# Designing a nanobody against a Kangiella Roadblock/LAMTOR2 protein

The target, a Roadblock/LAMTOR2 domain-containing protein from Kangiella: MNKQHLENTFDVFINKYFDLEMISLCTADGFGILHKSKGKSDVELDRLSAITSSLVSLGDASSNQVIGGALNSTIVETDNGNLLIKKITMADKPLVLSIVTSKKMLLGEANYLIGQCEKRLSASF

The starting nanobody, numbered sequentially along its chain: DVQLVESGGGLVQAGGSLRLSCAASGFTISNSATYWGRQAPGKGREWVSGIVGAAAFTAYASSVKGRFTISRDNAKNTLYLQMNNLKPEDTALYYCVKPRSPFASLWGELDENDYWGQGTQVTVSS

A model of the two together, with the target as the first chain:
Amino acid sequence: MNKQHLENTFDVFINKYFDLEMISLCTADGFGILHKSKGKSDVELDRLSAITSSLVSLGDASSNQVIGGALNSTIVETDNGNLLIKKITMADKPLVLSIVTSKKMLLGEANYLIGQCEKRLSASF
Amino acid sequence: DVQLVESGGGLVQAGGSLRLSCAASGFTISNSATYWGRQAPGKGREWVSGIVGAAAFTAYASSVKGRFTISRDNAKNTLYLQMNNLKPEDTALYYCVKPRSPFASLWGELDENDYWGQGTQVTVSS
């Protein structure tokens, strides 16, 4: 895993998109890898990783028991912004990529953006 | 109670190899974060390598990348550090470290309040 390439990738996205407030990458079981936010962030990486792991676990349970498919992503839409969580695989290992956007970014744009971030991250693995 | 017991240190010539072991108890190594740290004479503690989570994600300090390999044996609840191409600057007391946070990061920083073993001495002669 190339830490510098990960950091550069997150910096490019954070600086390019005004409405992208945070990018985070963690293991599927909640251990943090990299976290970048715009400006000062009050969100601790450990707490974000724990929340993300819980949402993925509940989403997986819902997907398997109710729908019959594997979870791809989870979206938390709020009055103040969106949290998008996407299960990804890099070098055959499961990871979770998350972004936080302002409410000014449409969900379609946010979903496209997290996909572009995933695509560019593959070079770090 | 969390306990960490390092072994496998010793005196080795530059270019040589050593394998350190850390027997862990009080937690399950296979679903945790664990680090190797070291302290050279007269210097602060340095994070060397980490392994996290069930998928065993690994990371290394730039000074050891390509020479050191972190691994674990889940059946023995034991962490390892394979050290190859040893250099005199690798001389240090090596520690096994368990972060107190259940969601510690892969690129961890060593905290004096984490769980630490007693350490094992590695001395590399020129």

Every structure and binding outcome here is computed rather than measured.

## Design 1

Q: S105, in the nanobody's CDR3, rests against G32 in a target loop. What does S105I do?

A: It underperforms badly in silico, and no reliable binding pose emerges. A greasy side chain that branches close to the backbone may fit poorly here. The starting design remains the incumbent, our best so far.

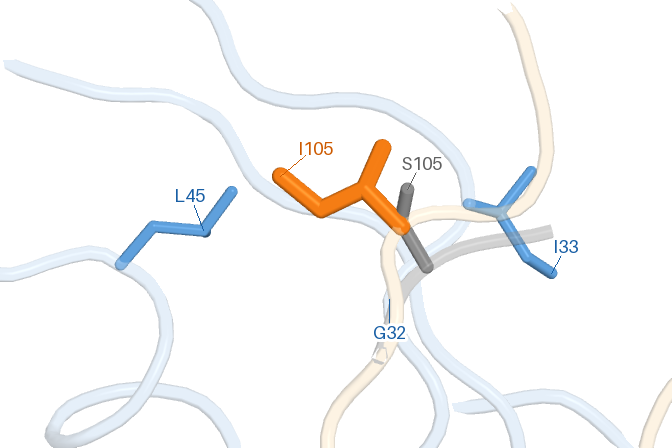
S105I near target G32, I33 and L45, with the old side chain in gray, the new one in orange and target residues in blue. Here and below, any dashes link polar atoms that lie close in one sampled model; the discussion ignores those that don't recur across predictions.

## Design 2

Q: In CDR3, F103 touches target G30 and A50, S105 touches G32, and L106 contacts M1 and I33 while hydrogen bonding to G32, backbone to backbone. How do F103Y, S105D and L106Y fare together?

A: They are expected to reduce affinity sharply and are dropped. The complex cannot be modelled confidently, and no single mutation can be blamed.

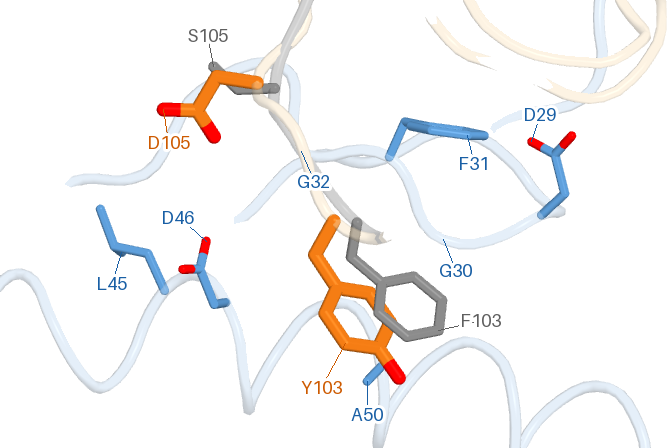
F103Y and S105D near target G30, G32, D46 and A50.

## Design 3

Q: What about S105N, replacing the serine that lies against target G32?

A: This design outperforms the incumbent in silico and takes its place. N105 keeps the G32 contact and also reaches L45 in a target helix. Asparagine probably supplies extra reach while staying polar and compact.

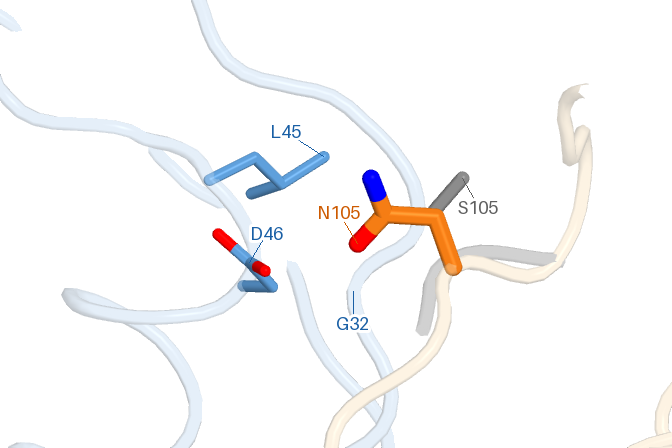
S105N beside target G32, L45 and D46.

## Design 4

Q: The nanobody's L106 lies against target M1 and I33 and shares a backbone hydrogen bond with G32. What happens with L106E?

A: The mutation is predicted to be strongly deleterious and is discarded. No dependable pose is found, plausibly because a carboxylate is costly to bury between hydrophobic side chains.

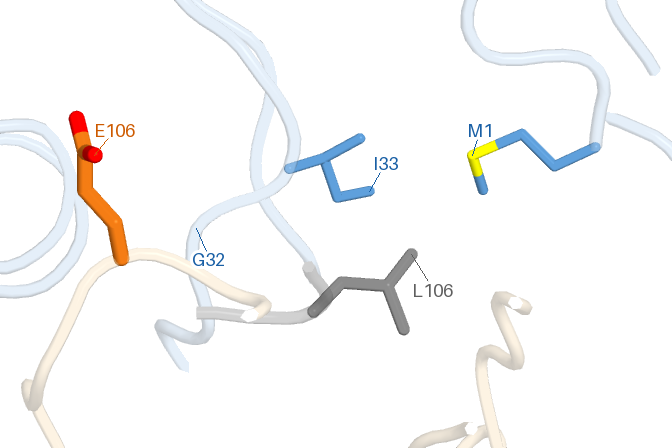
L106E overlaid on the incumbent's pose, with target M1, G32 and I33.

## Design 5

Q: A56, in CDR2, hydrogen bonds through a backbone contact with K93 on a target strand. How does A56Q compare?

A: It underperforms by a wide margin in silico, so alanine stays. The K93 bond survives, and the nanobody's A55 and W107 gain a P94 contact and a bond to the I33 backbone, respectively. However, N105 loses target L45 and L106 loses I33. That shift in CDR3 may matter, but the local contacts don't explain the drop.

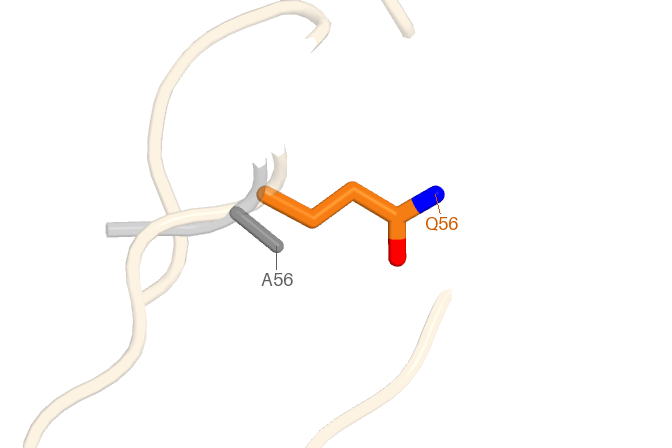
A56Q, with no target residue close enough to be drawn.

## Design 6

Q: V52, in CDR2, sits against the target's F31. What does the one extra carbon of V52I do?

A: It is expected to reduce affinity, and valine stays. I52 keeps F31 and adds target T27, and the nanobody's W107 bonds to the I33 backbone, but N105 slips off L45. The added bulk may nudge the nanobody out of its preferred seat.

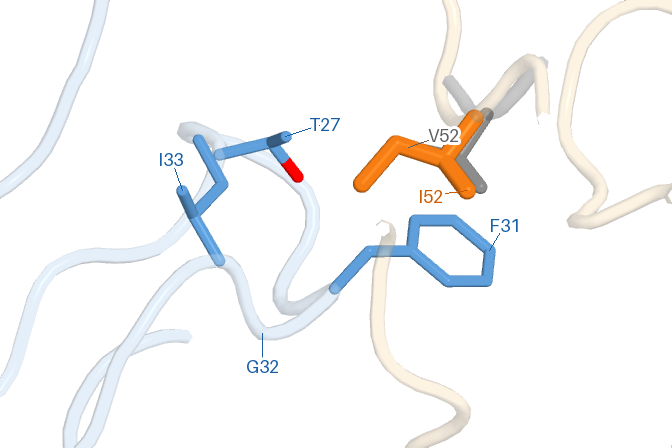
V52I beside target T27 and F31.

## Design 7

Q: In CDR3, N105 touches target G32 and L45, L106 touches M1, G32 and I33, and W107 touches M1, K3 and I33. What comes of N105H, L106H and W107E?

A: The trio is predicted to be highly deleterious and is set aside. Its pose is uncertain. Swapping two hydrophobic residues for polar ones likely weakens the cover over target M1 and I33, though the effects cannot be separated.

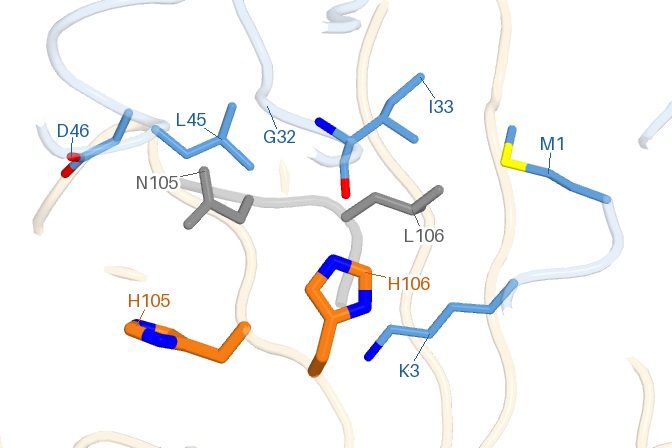
N105H and L106H overlaid on the incumbent's pose, near target M1, G32, I33 and L45.

## Design 8

Q: G53, in CDR2, only grazes target D29 and F31. What if G53L gives it a side chain?

A: A large loss of affinity is expected, so glycine stays. The nanobody is no longer placed with confidence. There may be no room for leucine, or the loop may need glycine's backbone flexibility.

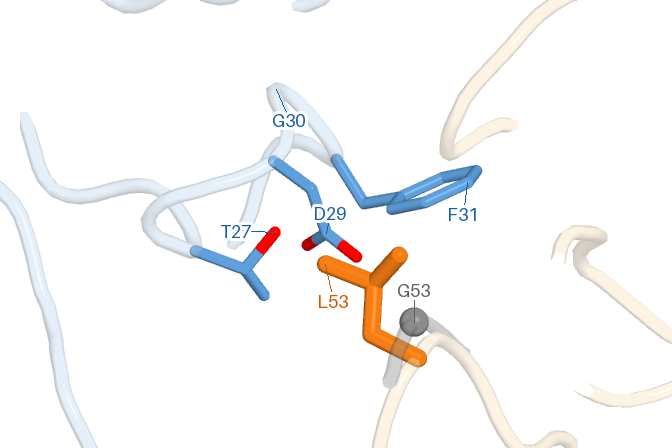
G53L overlaid on the incumbent's pose, with target D29, G30 and F31.

## Design 9

Q: A55, in CDR2, touches target K93 and makes a backbone hydrogen bond with it. How does A55I fare?

A: It heavily underperforms in silico and is not kept. I55 holds K93 and adds target P94, and the nanobody's F57 gains I33. But A56 loses its K93 bond, F57 loses T27 and L106 loses M1. Branching next to the backbone may distort CDR2.

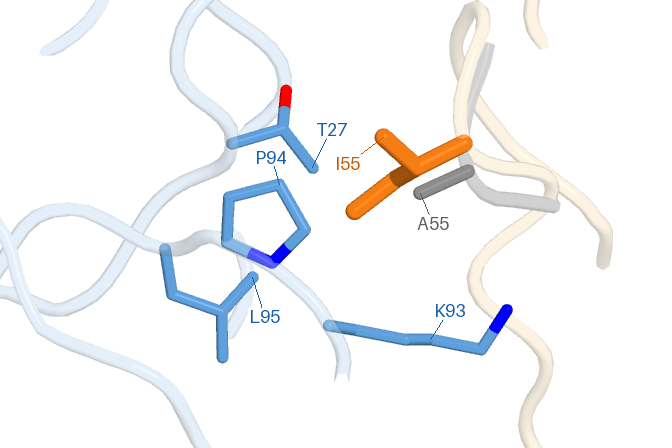
A55I near target K93, P94 and L95.

## Design 10

Q: S32 in CDR1 brushes target F31, F57 in CDR2 nestles among M1, T27, K93 and L95, and L106 in CDR3 meets M1, G32 and I33. What do S32F, F57S and L106F do?

A: Together they are predicted to be very deleterious, leaving the incumbent in place. No credible pose results. Serine would leave F57's largely nonpolar site unfilled, but either new phenylalanine could also be responsible.

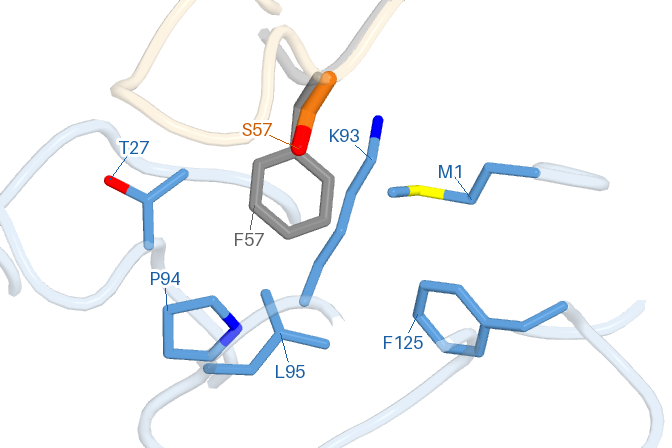
F57S overlaid on the incumbent's pose, with target M1, T27, K93 and L95.

## Design 11

Q: A33 in CDR1 touches target F31, F57 contacts M1, T27, K93 and L95, and F103 now lies against D46 and A50. How about A33I, F57H and F103E?

A: The combination is expected to reduce affinity greatly and is dropped. The binding mode is unresolved. Crowding at target F31, a more polar ring near L95 and charge repulsion from D46 are all possible causes.

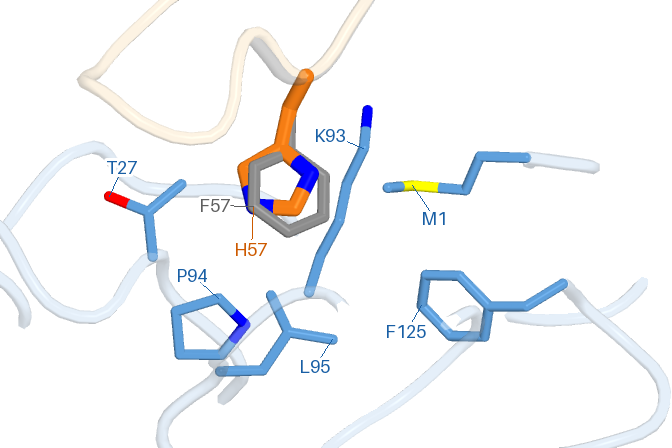
F57H overlaid on the incumbent's pose, with target M1, T27, K93 and L95.

## Design 12

Q: L106M trades one hydrophobic side chain for another, where the nanobody meets target M1, G32 and I33. What follows?

A: The design underperforms markedly in silico, and leucine stays. M106 keeps leucine's contacts, including the G32 backbone bond, and the nanobody's W107 gains a bond to the I33 backbone. These contacts do not account for the result.

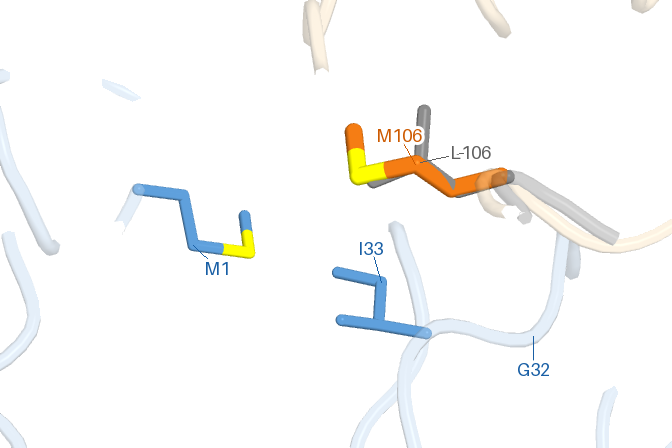
L106M beside target M1, G32 and I33.

## Design 13

Q: What does A55Y do at the CDR2 alanine that touches and hydrogen bonds to target K93?

A: It is predicted to be beneficial, and this design becomes the incumbent. Y55 preserves the K93 backbone bond and lies against target D29 and P94. Unlike isoleucine, tyrosine carries its bulk farther from the backbone, which may let it cover more surface without disturbing its neighbours.

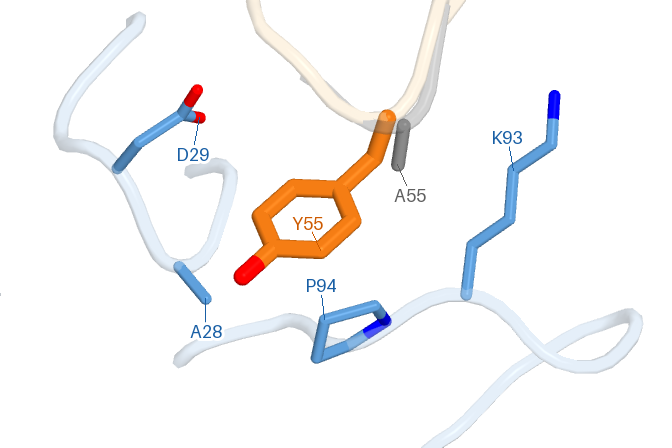
A55Y with target A28, D29, K93 and P94.

## Design 14

Q: The nanobody's Y55 contacts target D29 and P94 and bonds to K93. What changes with Y55W?

A: The swap is predicted to be neutral, so tyrosine remains. W55 keeps those interactions and also leans on target A28 and K93. Either aromatic ring seems to suffice, with the extra contact adding little.

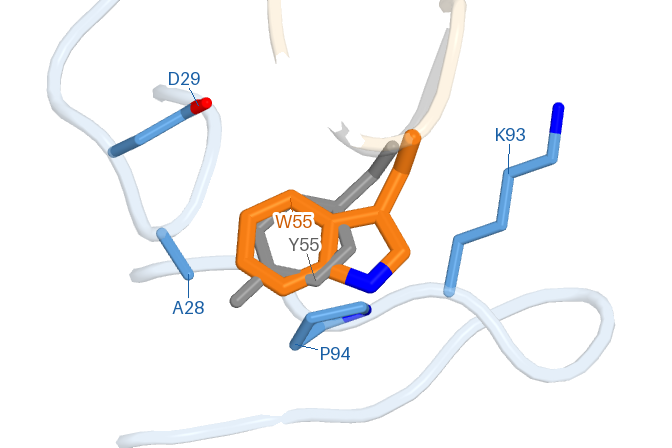
Y55W with target A28, D29, K93 and P94.

## Design 15

Q: F57 sits among target M1, T27, K93 and L95, A104 in CDR3 skims F31 and G32, and L106 meets M1, G32 and I33. How do F57Q, A104V and L106N perform?

A: A steep fall in affinity is predicted, and none is kept. There is no trustworthy pose. Two hydrophobic anchors become polar amides, a likely cost, though valine may contribute too.

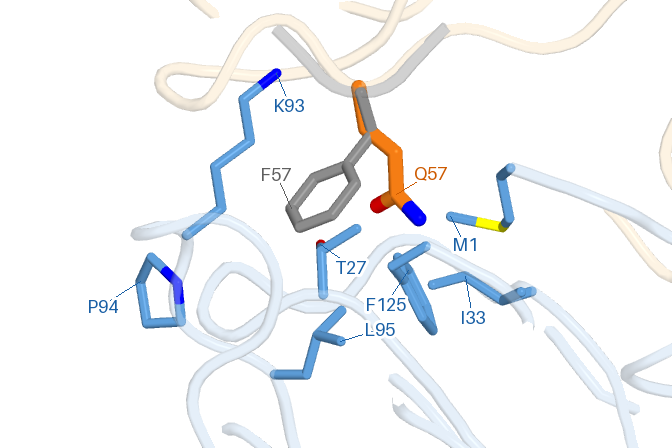
F57Q overlaid on the incumbent's pose, with target M1, T27, K93 and L95.

## Design 16

Q: Y55 contacts target D29, K93 and P94, S101 in CDR3 is only lightly in touch with D46, and F103 rests on G30 and A50. What do Y55W, S101K and F103K do?

A: They are expected to enhance affinity, and all three pass into the new incumbent. W55 spans target A28, D29, K93 and P94. K101 forms a salt bridge with D46, while K103 hydrogen bonds to the D29 backbone and lies along G30 and F31. Since Y55W alone is predicted to be neutral, the lysines probably drive the gain by complementing this acidic region, although neither is tested alone.

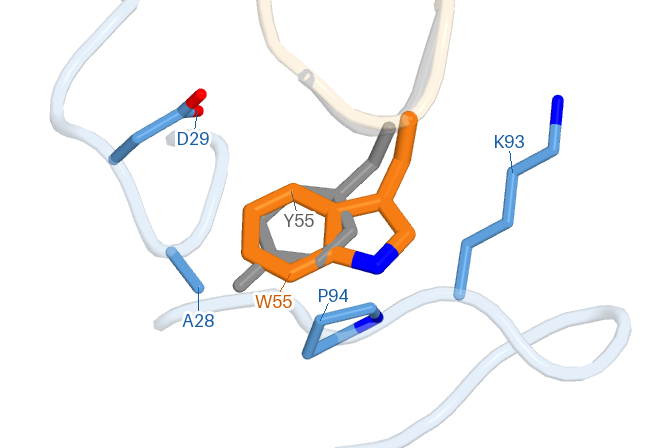
Y55W beside target A28, D29, K93 and P94.

## Design 17

Q: The nanobody's S32 grazes target F31, G53 grazes D29 and F31, and A56 now only brushes K93. What about S32Y, G53L and A56E?

A: This set severely underperforms in silico and is discarded. No convincing pose appears. G53L has the same effect alone in design 8, so it may be enough to explain the result.

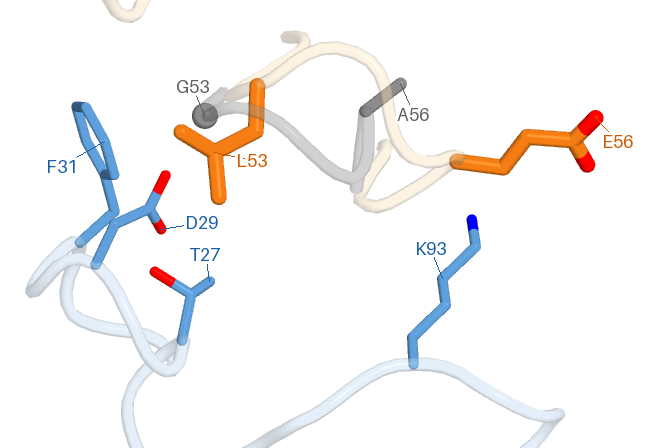
G53L and A56E overlaid on the incumbent's pose, with target D29, F31 and K93.

## Design 18

Q: In CDR3, K101 pairs with target D46, K103 meets D29, G30 and F31, and N105 touches G32 and L45. What happens when K101S, K103F and N105S restore the starting residues?

A: The reversion is predicted to be deleterious, so the incumbent stands. S101 hydrogen bonds to target D46, F103 returns to G30 and A50, and S105 touches only G32. Losing the salt bridge, the D29 bond and the L45 contact probably explains the decline, in unknown proportions.

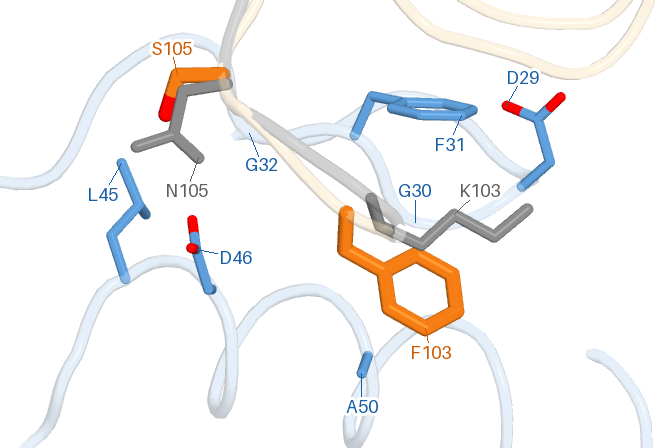
K103F and N105S near target D29, G30, G32, L45 and A50.

## What the target wants

The best overall is design 16, which carries A55W, S101K, F103K and S105N. It far outperforms the starting nanobody in silico, and its interface is predicted with confidence.

Final sequence: DVQLVESGGGLVQAGGSLRLSCAASGFTISNSATYWGRQAPGKGREWVSGIVGAWAFTAYASSVKGRFTISRDNAKNTLYLQMNNLKPEDTALYYCVKPRKPKANLWGELDENDYWGQGTQVTVSS

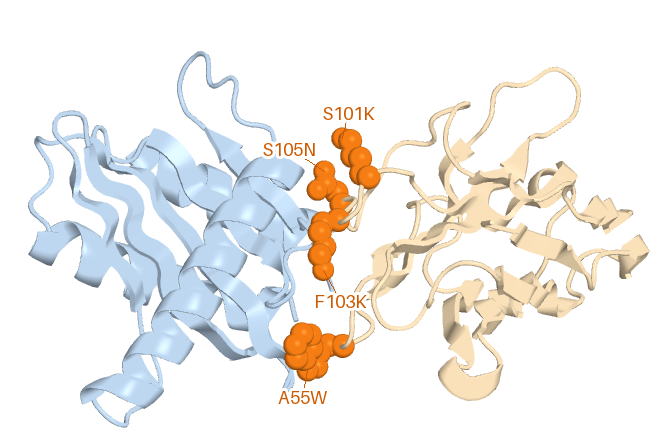
The final complex, with the target in pale blue, the nanobody in pale orange and side chains that differ from the start as orange spheres.

The predictions favor keeping a hydrophobic core. The nanobody's F57 sits among target M1, T27, K93 and L95, and W107 covers K3 and I33, though both are mutated only in combinations. L106 contacts M1 and I33 and bonds to the G32 backbone, and even methionine is a poor substitute in silico.

Around that core, they favor tyrosine or tryptophan at nanobody position 55, against target D29 and P94, and asparagine at 105, reaching L45. Lysines at 101 and 103 are favored as a pair, facing target D46 and the D29 backbone. Hydrogen bonds from the nanobody's A54 to target D29, and from framework K65 to the M1 backbone, round out the modelled interface.

Near target F31, the predictions favor leaving the nanobody's compact A33, V52 and G53 alone. They argue against isoleucine at 52, 55 or 105, leucine at 53, glutamine at 56 and a negative charge at 106.